Side-chain swaps in a nanobody against a DUF3574 protein

The target, a DUF3574 domain-containing protein from Bacillota (possibly just one domain of it): MAYTGWLRERKRGKRSMYETKIYVGLNDSETMTQHFSTEKYVSILKNVCYSYHVAFSFSVVQGGYFHEDGQYTQENTLVLILIDTDKDIVNEIAKDLCVFFHQESVLITEDEIRAYYVNERL

The starting binder, a nanobody of 123 residues: EVQLVESGGGLVQPGGSLRLSCAASGFTFSNYYMSWVRQAPGKGLEWIGRIYLRGPTNYNPSLKSLVTISRDNSKNTLYLQMNSLRAEDTATYYCARVDPKSDEDPDFSFDYWGQGTTVTVSS

In silico complex, binder last:
Amino acid sequence: MAYTGWLRERKRGKRSMYETKIYVGLNDSETMTQHFSTEKYVSILKNVCYSYHVAFSFSVVQGGYFHEDGQYTQENTLVLILIDTDKDIVNEIAKDLCVFFHQESVLITEDEIRAYYVNERL
Amino acid sequence: EVQLVESGGGLVQPGGSLRLSCAASGFTFSNYYMSWVRQAPGKGLEWIGRIYLRGPTNYNPSLKSLVTISRDNSKNTLYLQMNSLRAEDTATYYCARVDPKSDEDPDFSFDYWGQGTTVTVSS
Repeated sequence: MAYTGWLRERKRGKRSMYETKIYVGLNDSETMTQHFSTEKYVSILKNVCYSYHVAFSFSVVQGGYFHEDGQYTQENTLVLILIDTDKDIVNEIAKDLCVFFHQESVLITEDEIRAYYVNERL
Repeated sequence: EVQLVESGGGLVQPGGSLRLSCAASGFTFSNYYMSWVRQAPGKGLEWIGRIYLRGPTNYNPSLKSLVTISRDNSKNTLYLQMNSLRAEDTATYYCARVDPKSDEDPDFSFDYWGQGTTVTVSS
């Protein structure tokens, strides 16, 4: 594919792009139960992202975990998806979500990606 | 009972500096974003900025060079440092708690406000 270079080939524009996912469980870390509706937690997630002025998408999923004692837990989980977002901002968002969702930690995954936009005029 | 109490206002000369404080009680201060908002006489509310849980800030671009927001979570206190004050900075300054559960834009959604402290910039 011929690469135009005007957005992607500048030294700054050739940096790696990442898709970042933040997995936030909805069960409270102390009670191991969900204290608010999923919709309420979605509102919190959106407000955090608005506060940081980041573009985002999310999904609601169900997770399952085995504890060290062999007990199994199911839990609703939000997956926050951030494209090409500064790592320092990602880390701050993750820390705020720990506080707001009363979690000991959240899982972050990073995938290096290639991405481009298509509009009808191309 | 959630309480936010501003202090440190008063009369200051043009070009002067002033630090306002906001004492918070009745909630876990370190778990909330906080904001400063001001209202000049006869004018609408003007957002000054927001401080995140650990100290990062986001400012109104028109005020960014004049103000610094900080917090001390061990003292449950929010601060506003203002420098190079001008007559147009005369206003009542309010401390506000950001509502993390609002469906509205969090930059403009506040669930508790202080009573305000008045700053007058005059020769």

The site is mostly helical. One stretch of the target runs from Lys40 to Tyr52 and another from Ile89 to Phe100, with Phe36 and His53 in loops nearby. The nanobody meets this surface with its three binding loops, CDR1, CDR2 and CDR3. Residues are numbered sequentially along each chain, without an antibody scheme.

All structures and changes in binding described here are predictions, not measurements. Each mutant is built from and compared with the reference, meaning the best design so far.

1. What happens when the binder's tyrosine 33 goes to tryptophan and aspartate 107 to histidine? The mutant ranks worse than the starting design. Tyr33, in CDR1, hydrogen-bonds to target Asp96 and rests against Asp96 and Phe100, while Asp107, in CDR3, only grazes target Tyr50, Ser51 and His53. Tryptophan is bulkier and lacks the hydroxyl, which may matter, but the mutant has no reliable pose and neither swap can be singled out.

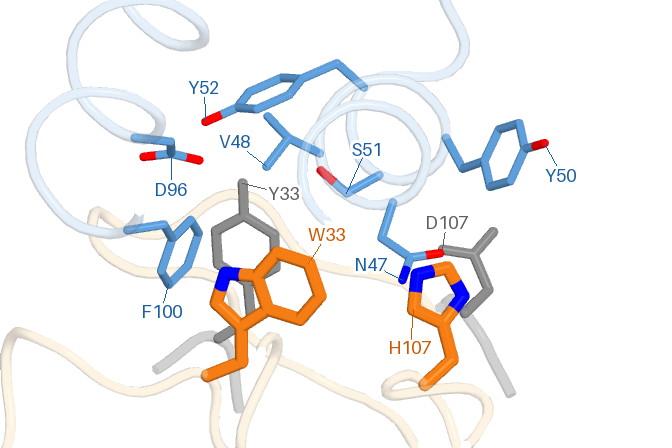
Tyrosine 33 to tryptophan and aspartate 107 to histidine, with old side chains in gray, new ones in orange and target residues, including Ser51, Asp96 and Phe100, in blue. Dashes in these pictures mark polar contacts in a single prediction; only those that persist from model to model count as bonds in the text.

2. How does tyrosine 33 to aspartate fare alongside tyrosine 52 to serine? This pair ranks far worse. In the reference, the binder's Tyr52, in CDR2, hydrogen-bonds to the backbone of target Ser51 and lies against Ser51 and the target's own Tyr52. The mutant cannot be placed with confidence. One plausible cost is that aspartate at 33 removes a ring from beside target Phe100 and brings a negative charge toward Asp96.

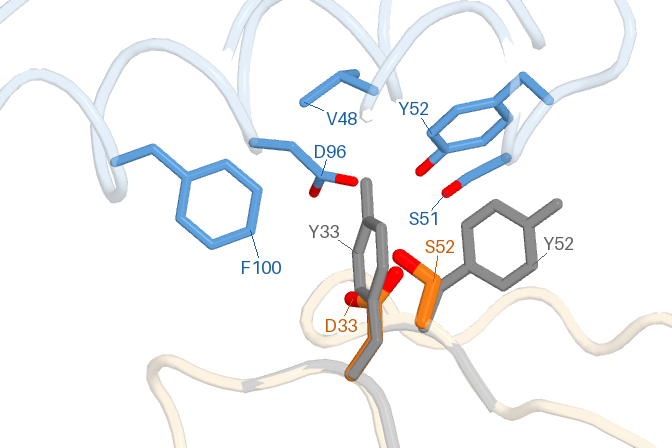
Tyrosine 33 to aspartate and tyrosine 52 to serine, laid onto the reference pose beside target Ser51, Tyr52, Asp96 and Phe100.

3. What about leucine 53 to histidine with aspartate 107 to arginine? The result ranks far worse than the reference. Leu53, in CDR2, sits against target Asp96, Val99 and Phe100, a largely nonpolar patch that may suit the more polar histidine poorly. The charge reversal at binder position 107 could also contribute, and there is no dependable model of the new contacts.

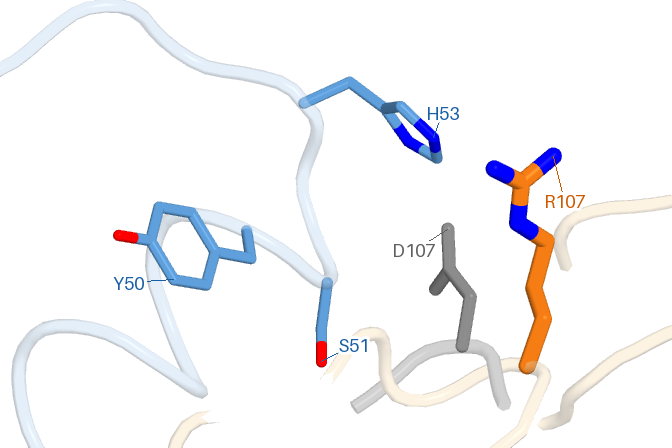
Aspartate 107 to arginine, overlaid on the reference pose near target Tyr50, Ser51 and His53.

4. Where do leucine 53 to asparagine and arginine 54 to glutamate leave the design? It ranks far worse. The reference's Arg54, in CDR2, forms salt bridges with target Glu92 and Asp96, hydrogen-bonds to the Glu92 backbone and lies against the like-charged Lys95. The mutant's pose is uncertain. Glutamate may be repelled by the target's acids, and asparagine probably covers Val99 and Phe100 less well than leucine.

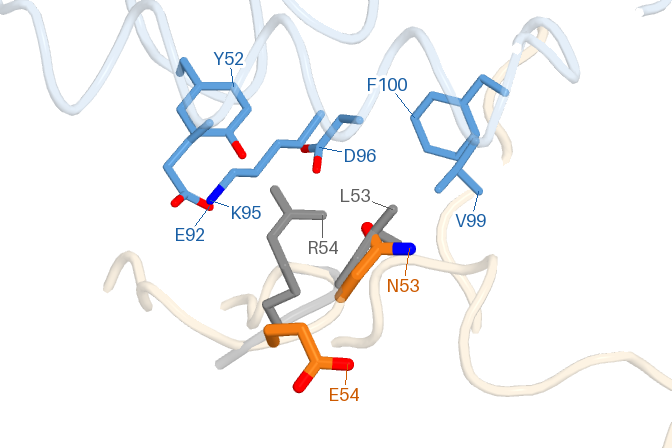
Leucine 53 to asparagine and arginine 54 to glutamate, laid onto the reference pose with target Glu92, Lys95, Asp96, Val99 and Phe100.

5. What follows from arginine 54 to tyrosine plus serine 102 to glutamine? This mutant also ranks far worse, so the starting design remains the reference. There, Arg54 faces target Glu92 and Asp96, and Ser102, in CDR3, hydrogen-bonds through its backbone to target Asn47. A rigid ring at 54 or a longer side chain at 102 might fit badly, but without a trustworthy pose the cause stays open.

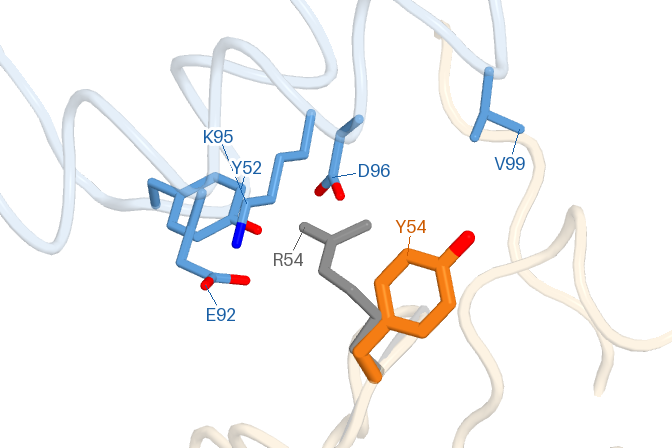
Arginine 54 to tyrosine, overlaid on the reference pose beside target Glu92, Lys95 and Asp96.

6. How does asparagine 58 to glycine do on its own? It ranks about the same and is not kept. Asn58, in CDR2, hydrogen-bonds to target His53, whereas glycine makes no consistent contact. Elsewhere, binder Lys101 loses touch with target Phe36. The bond to His53 seems to add little to predicted binding, perhaps because water can satisfy both partners equally well.

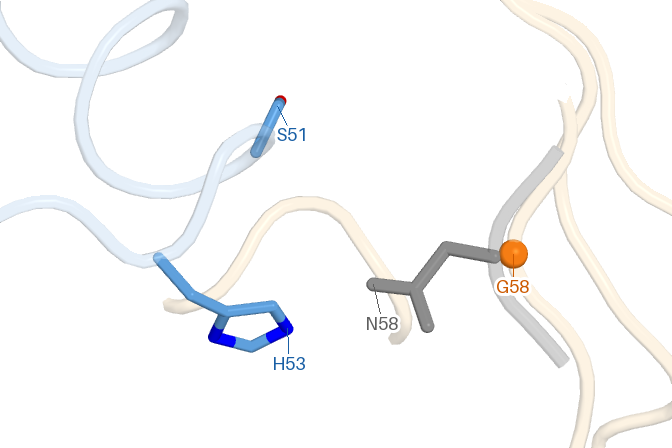
Asparagine 58 to glycine, with target Ser51 and His53.

7. What if asparagine 31 goes to valine and asparagine 58 to glutamine? The ranking is essentially unchanged, and the reference stays. In CDR1, Val31 leans on target Val99 as asparagine does, while Gln58 keeps the hydrogen bond to target His53 and adds packing there. A backbone bond to target Asn47 passes from binder Pro100 to Asp99, and binder Pro100 and Lys101 lose their contacts with target Phe100 and Phe36, respectively. Gains and losses may cancel.

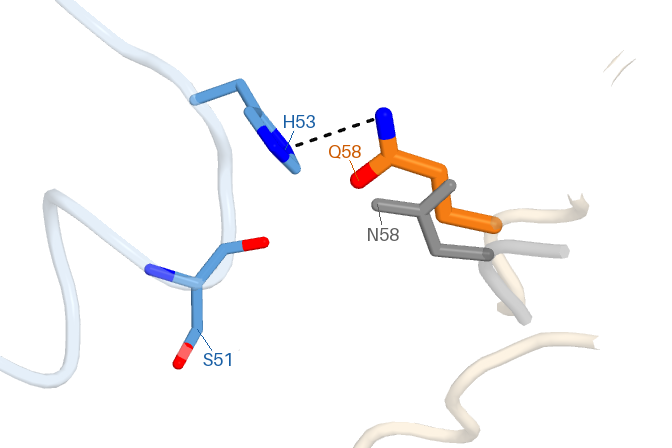
Asparagine 58 to glutamine, next to target Ser51 and His53.

8. What does the single swap of tyrosine 52 to threonine do? The mutant ranks better and becomes the reference. Thr52 gives up the old contacts with target Ser51 but still touches target Tyr52. Binder Pro56 now meets target Tyr52 too, binder Asn58 meets Ser51, and binder Arg50 shifts its hydrogen bond from the backbone of Ser51 to its side chain. The binder's Arg54 no longer holds its charge close to target Lys95, although Pro100 loses its backbone bond to target Asn47. A compact residue at 52 may let the rest of CDR2 settle more comfortably.

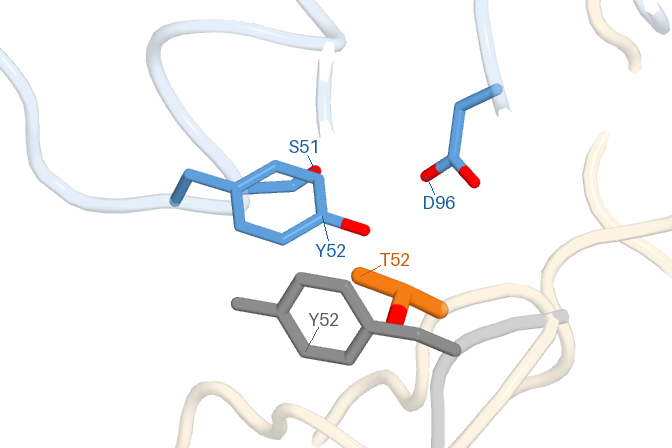
Binder tyrosine 52 to threonine, with target Ser51, Tyr52 and Asp96.

9. How do proline 100 to isoleucine and lysine 101 to tyrosine compare with this reference? Together they rank better, and both CDR3 swaps are carried forward. Ile100 keeps proline's contact with target Phe100 and adds Asn47. Tyr101 retains the contact with target Phe36 and the backbone bond to Lys40, trades packing against Lys40 for Ile44, and hydrogen-bonds to the backbone of Phe100. Binder Arg50 also gains a bond to target Asn47. Larger nonpolar surfaces plausibly suit this hydrophobic patch, though the credit belongs to the pair.

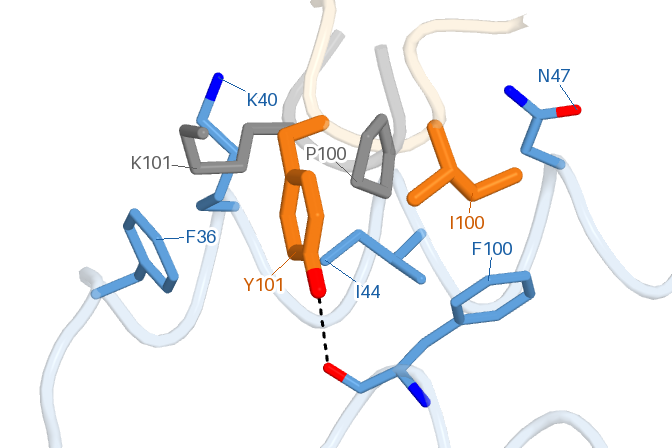
Proline 100 to isoleucine and lysine 101 to tyrosine, among target Phe36, Lys40, Ile44, Asn47 and Phe100.

10. What is the effect of aspartate 103 to valine? The mutant ranks roughly level with the reference, so Asp103 stays in CDR3. Its salt bridge with target Lys40 gives way to valine packing against Ser43 and Asn47. Binder Ile100 moves from target Asn47 to Ile44, and Tyr101 gains packing against target Phe100. Meanwhile, binder Arg50 and Asp107 lose their hydrogen bonds to target Asn47 and Tyr50. This looks like an even trade of polar for nonpolar contacts.

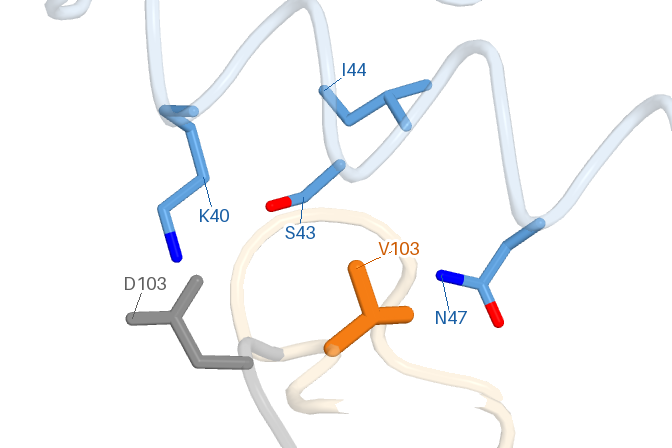
Aspartate 103 to valine, beside target Lys40, Ser43, Ile44 and Asn47.

11. What comes of arginine 50 to histidine with proline 56 to tyrosine? These CDR2 swaps rank better and give a new reference. Arg50 hydrogen-bonds to target Asn47 and Ser51, whereas His50 lies against Ser51 and bonds to its backbone. Tyr56 keeps proline's contact with target Tyr52, bonds to that residue's backbone and reaches Ile89. In CDR3, Ile100 and Ser102 gain backbone bonds to target Asn47, and Ile100 meets Val48, while Tyr101 and Asp107 lose their bonds to target Phe100 and Tyr50. Tyrosine's longer reach is a plausible benefit, but this mutant does not separate the swaps.

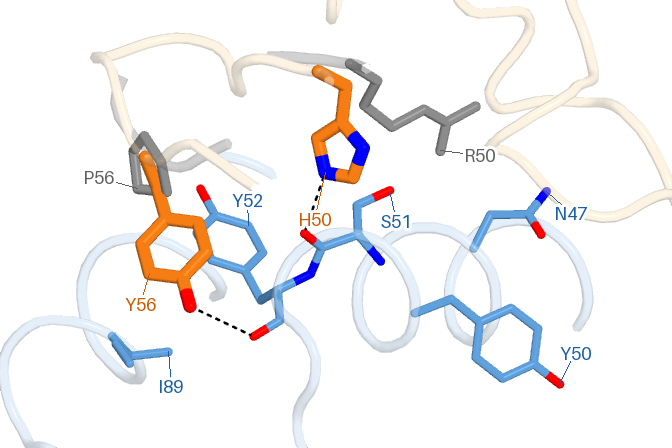
Arginine 50 to histidine and proline 56 to tyrosine, with target Asn47, Ser51, Tyr52 and Ile89.

12. What if histidine 50 returns to arginine while arginine 54 goes to glycine? The design ranks about the same, and neither swap is kept. Arg50 hydrogen-bonds to target Ser51 and rests against Tyr50 instead of Ser51. Gly54 lacks the salt bridges and only skims target Glu92 and Asp96. Binder Tyr101 regains its bond to the target Phe100 backbone and Asp107 meets target Tyr50, while Ile100 leaves target Val48. Either residue seems workable at 50, unless the swaps offset each other.

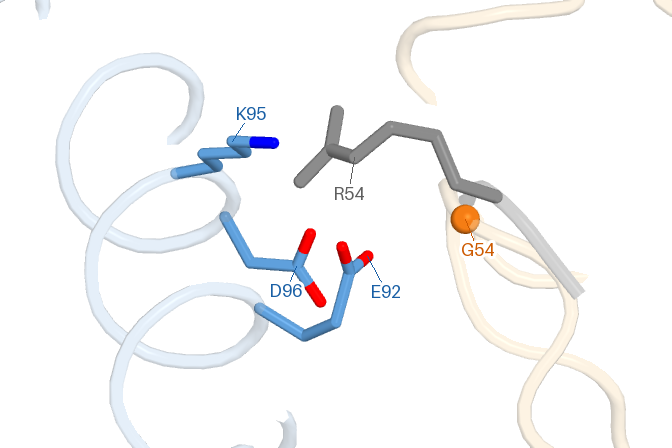
Arginine 54 to glycine, near target Glu92, Lys95 and Asp96.

13. How does the design respond to tyrosine 33 to asparagine and proline 106 to tyrosine? It ranks far worse, and the reference stands. Tyr33 lies against target Ser51, Asp96 and Phe100 and hydrogen-bonds to Asp96, but Asn33 scarcely reaches Ser51 and Phe100. In CDR3, Tyr106 touches target Tyr50 as proline does, and Tyr101 gains a bond to the target Phe100 backbone. The lost contacts make position 33 the likelier cause, though it is not tested alone.

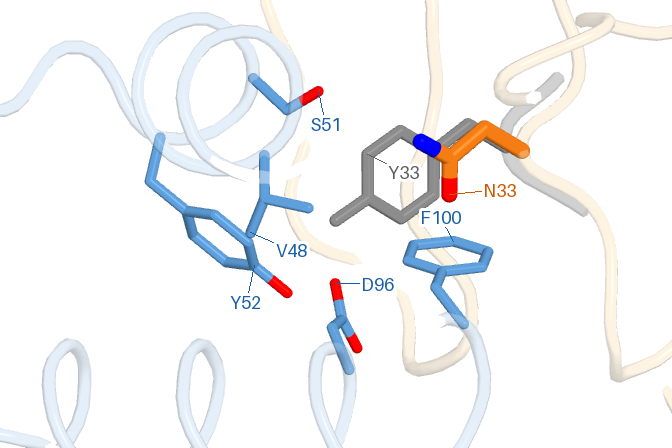
Tyrosine 33 to asparagine, with target Val48, Ser51, Asp96 and Phe100.

14. What does arginine 54 to glycine do by itself? The ranking hardly moves, and the reference keeps Arg54. Glycine gives up the salt bridges to target Glu92 and Asp96, the bond to the Glu92 backbone and the packing against Glu92 and Lys95. Those attractions may be offset by repulsion from Lys95 and the cost of stripping water from charged groups. Losing the salt bridges is therefore unlikely to explain mutants 4 and 5 by itself.

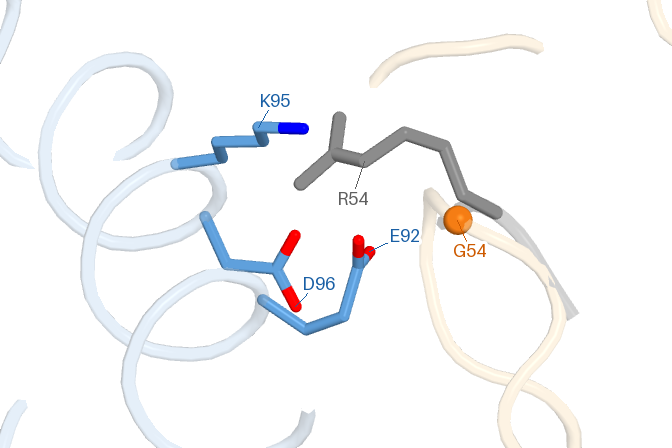
Arginine 54 to glycine as a single swap, with target Glu92, Lys95 and Asp96.

15. Where does asparagine 31 to leucine with tyrosine 56 to glutamate land? The pair ranks far worse and is dropped. Asn31 rests on target Val99, whereas Leu31 only brushes Val99 and Phe100. Glu56 still touches target Tyr52 and Ile89 but loses the bond to the Tyr52 backbone. A charge against these nonpolar side chains is probably costly, and the looser contact at 31 may add to the loss.

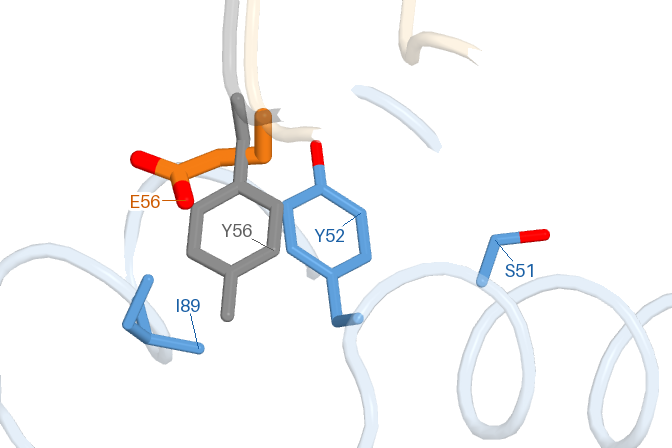
Tyrosine 56 to glutamate, beside target Ser51, Tyr52 and Ile89.

The best design overall is mutant 11: EVQLVESGGGLVQPGGSLRLSCAASGFTFSNYYMSWVRQAPGKGLEWIGHITLRGYTNYNPSLKSLVTISRDNSKNTLYLQMNSLRAEDTATYYCARVDIYSDEDPDFSFDYWGQGTTVTVSS

It carries tyrosine 52 to threonine, proline 100 to isoleucine, lysine 101 to tyrosine, arginine 50 to histidine and proline 56 to tyrosine. It ranks far better than the start, and its interface is predicted with confidence.

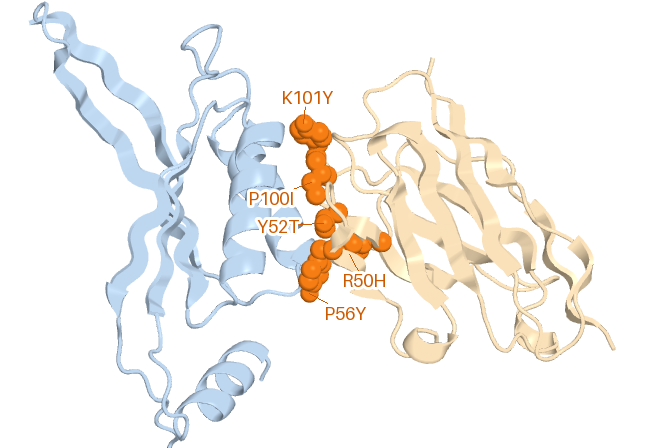
The whole final complex, with the target in pale blue, the binder in pale orange and side chains that differ from the start as orange spheres.

Against this target, the predictions favor covering nonpolar patches with aromatic and aliphatic side chains, supported by hydrogen bonds. Binder Tyr33 and Leu53 together cover target Asp96, Val99 and Phe100, and every mutant replacing either ranks worse, though always with a second swap present. In CDR3, the favored pair is Ile100 and Tyr101, spanning target Phe36, Ile44, Val48 and Phe100. Around the target's Tyr52, the predictions prefer a compact threonine at binder position 52 and a tyrosine at 56 that reaches target Ile89, with histidine or arginine at 50 bonding to target Ser51.

There is more latitude at binder positions 58 and 103, and glycine is tolerated at 54, so a modelled salt bridge or hydrogen bond need not mean stronger predicted binding. On the evidence of paired swaps, the choices to avoid are replacing the tyrosine at 33, putting polar residues at 53, and placing acidic side chains against target Glu92 and Asp96 or the patch formed by its Tyr52 and Ile89.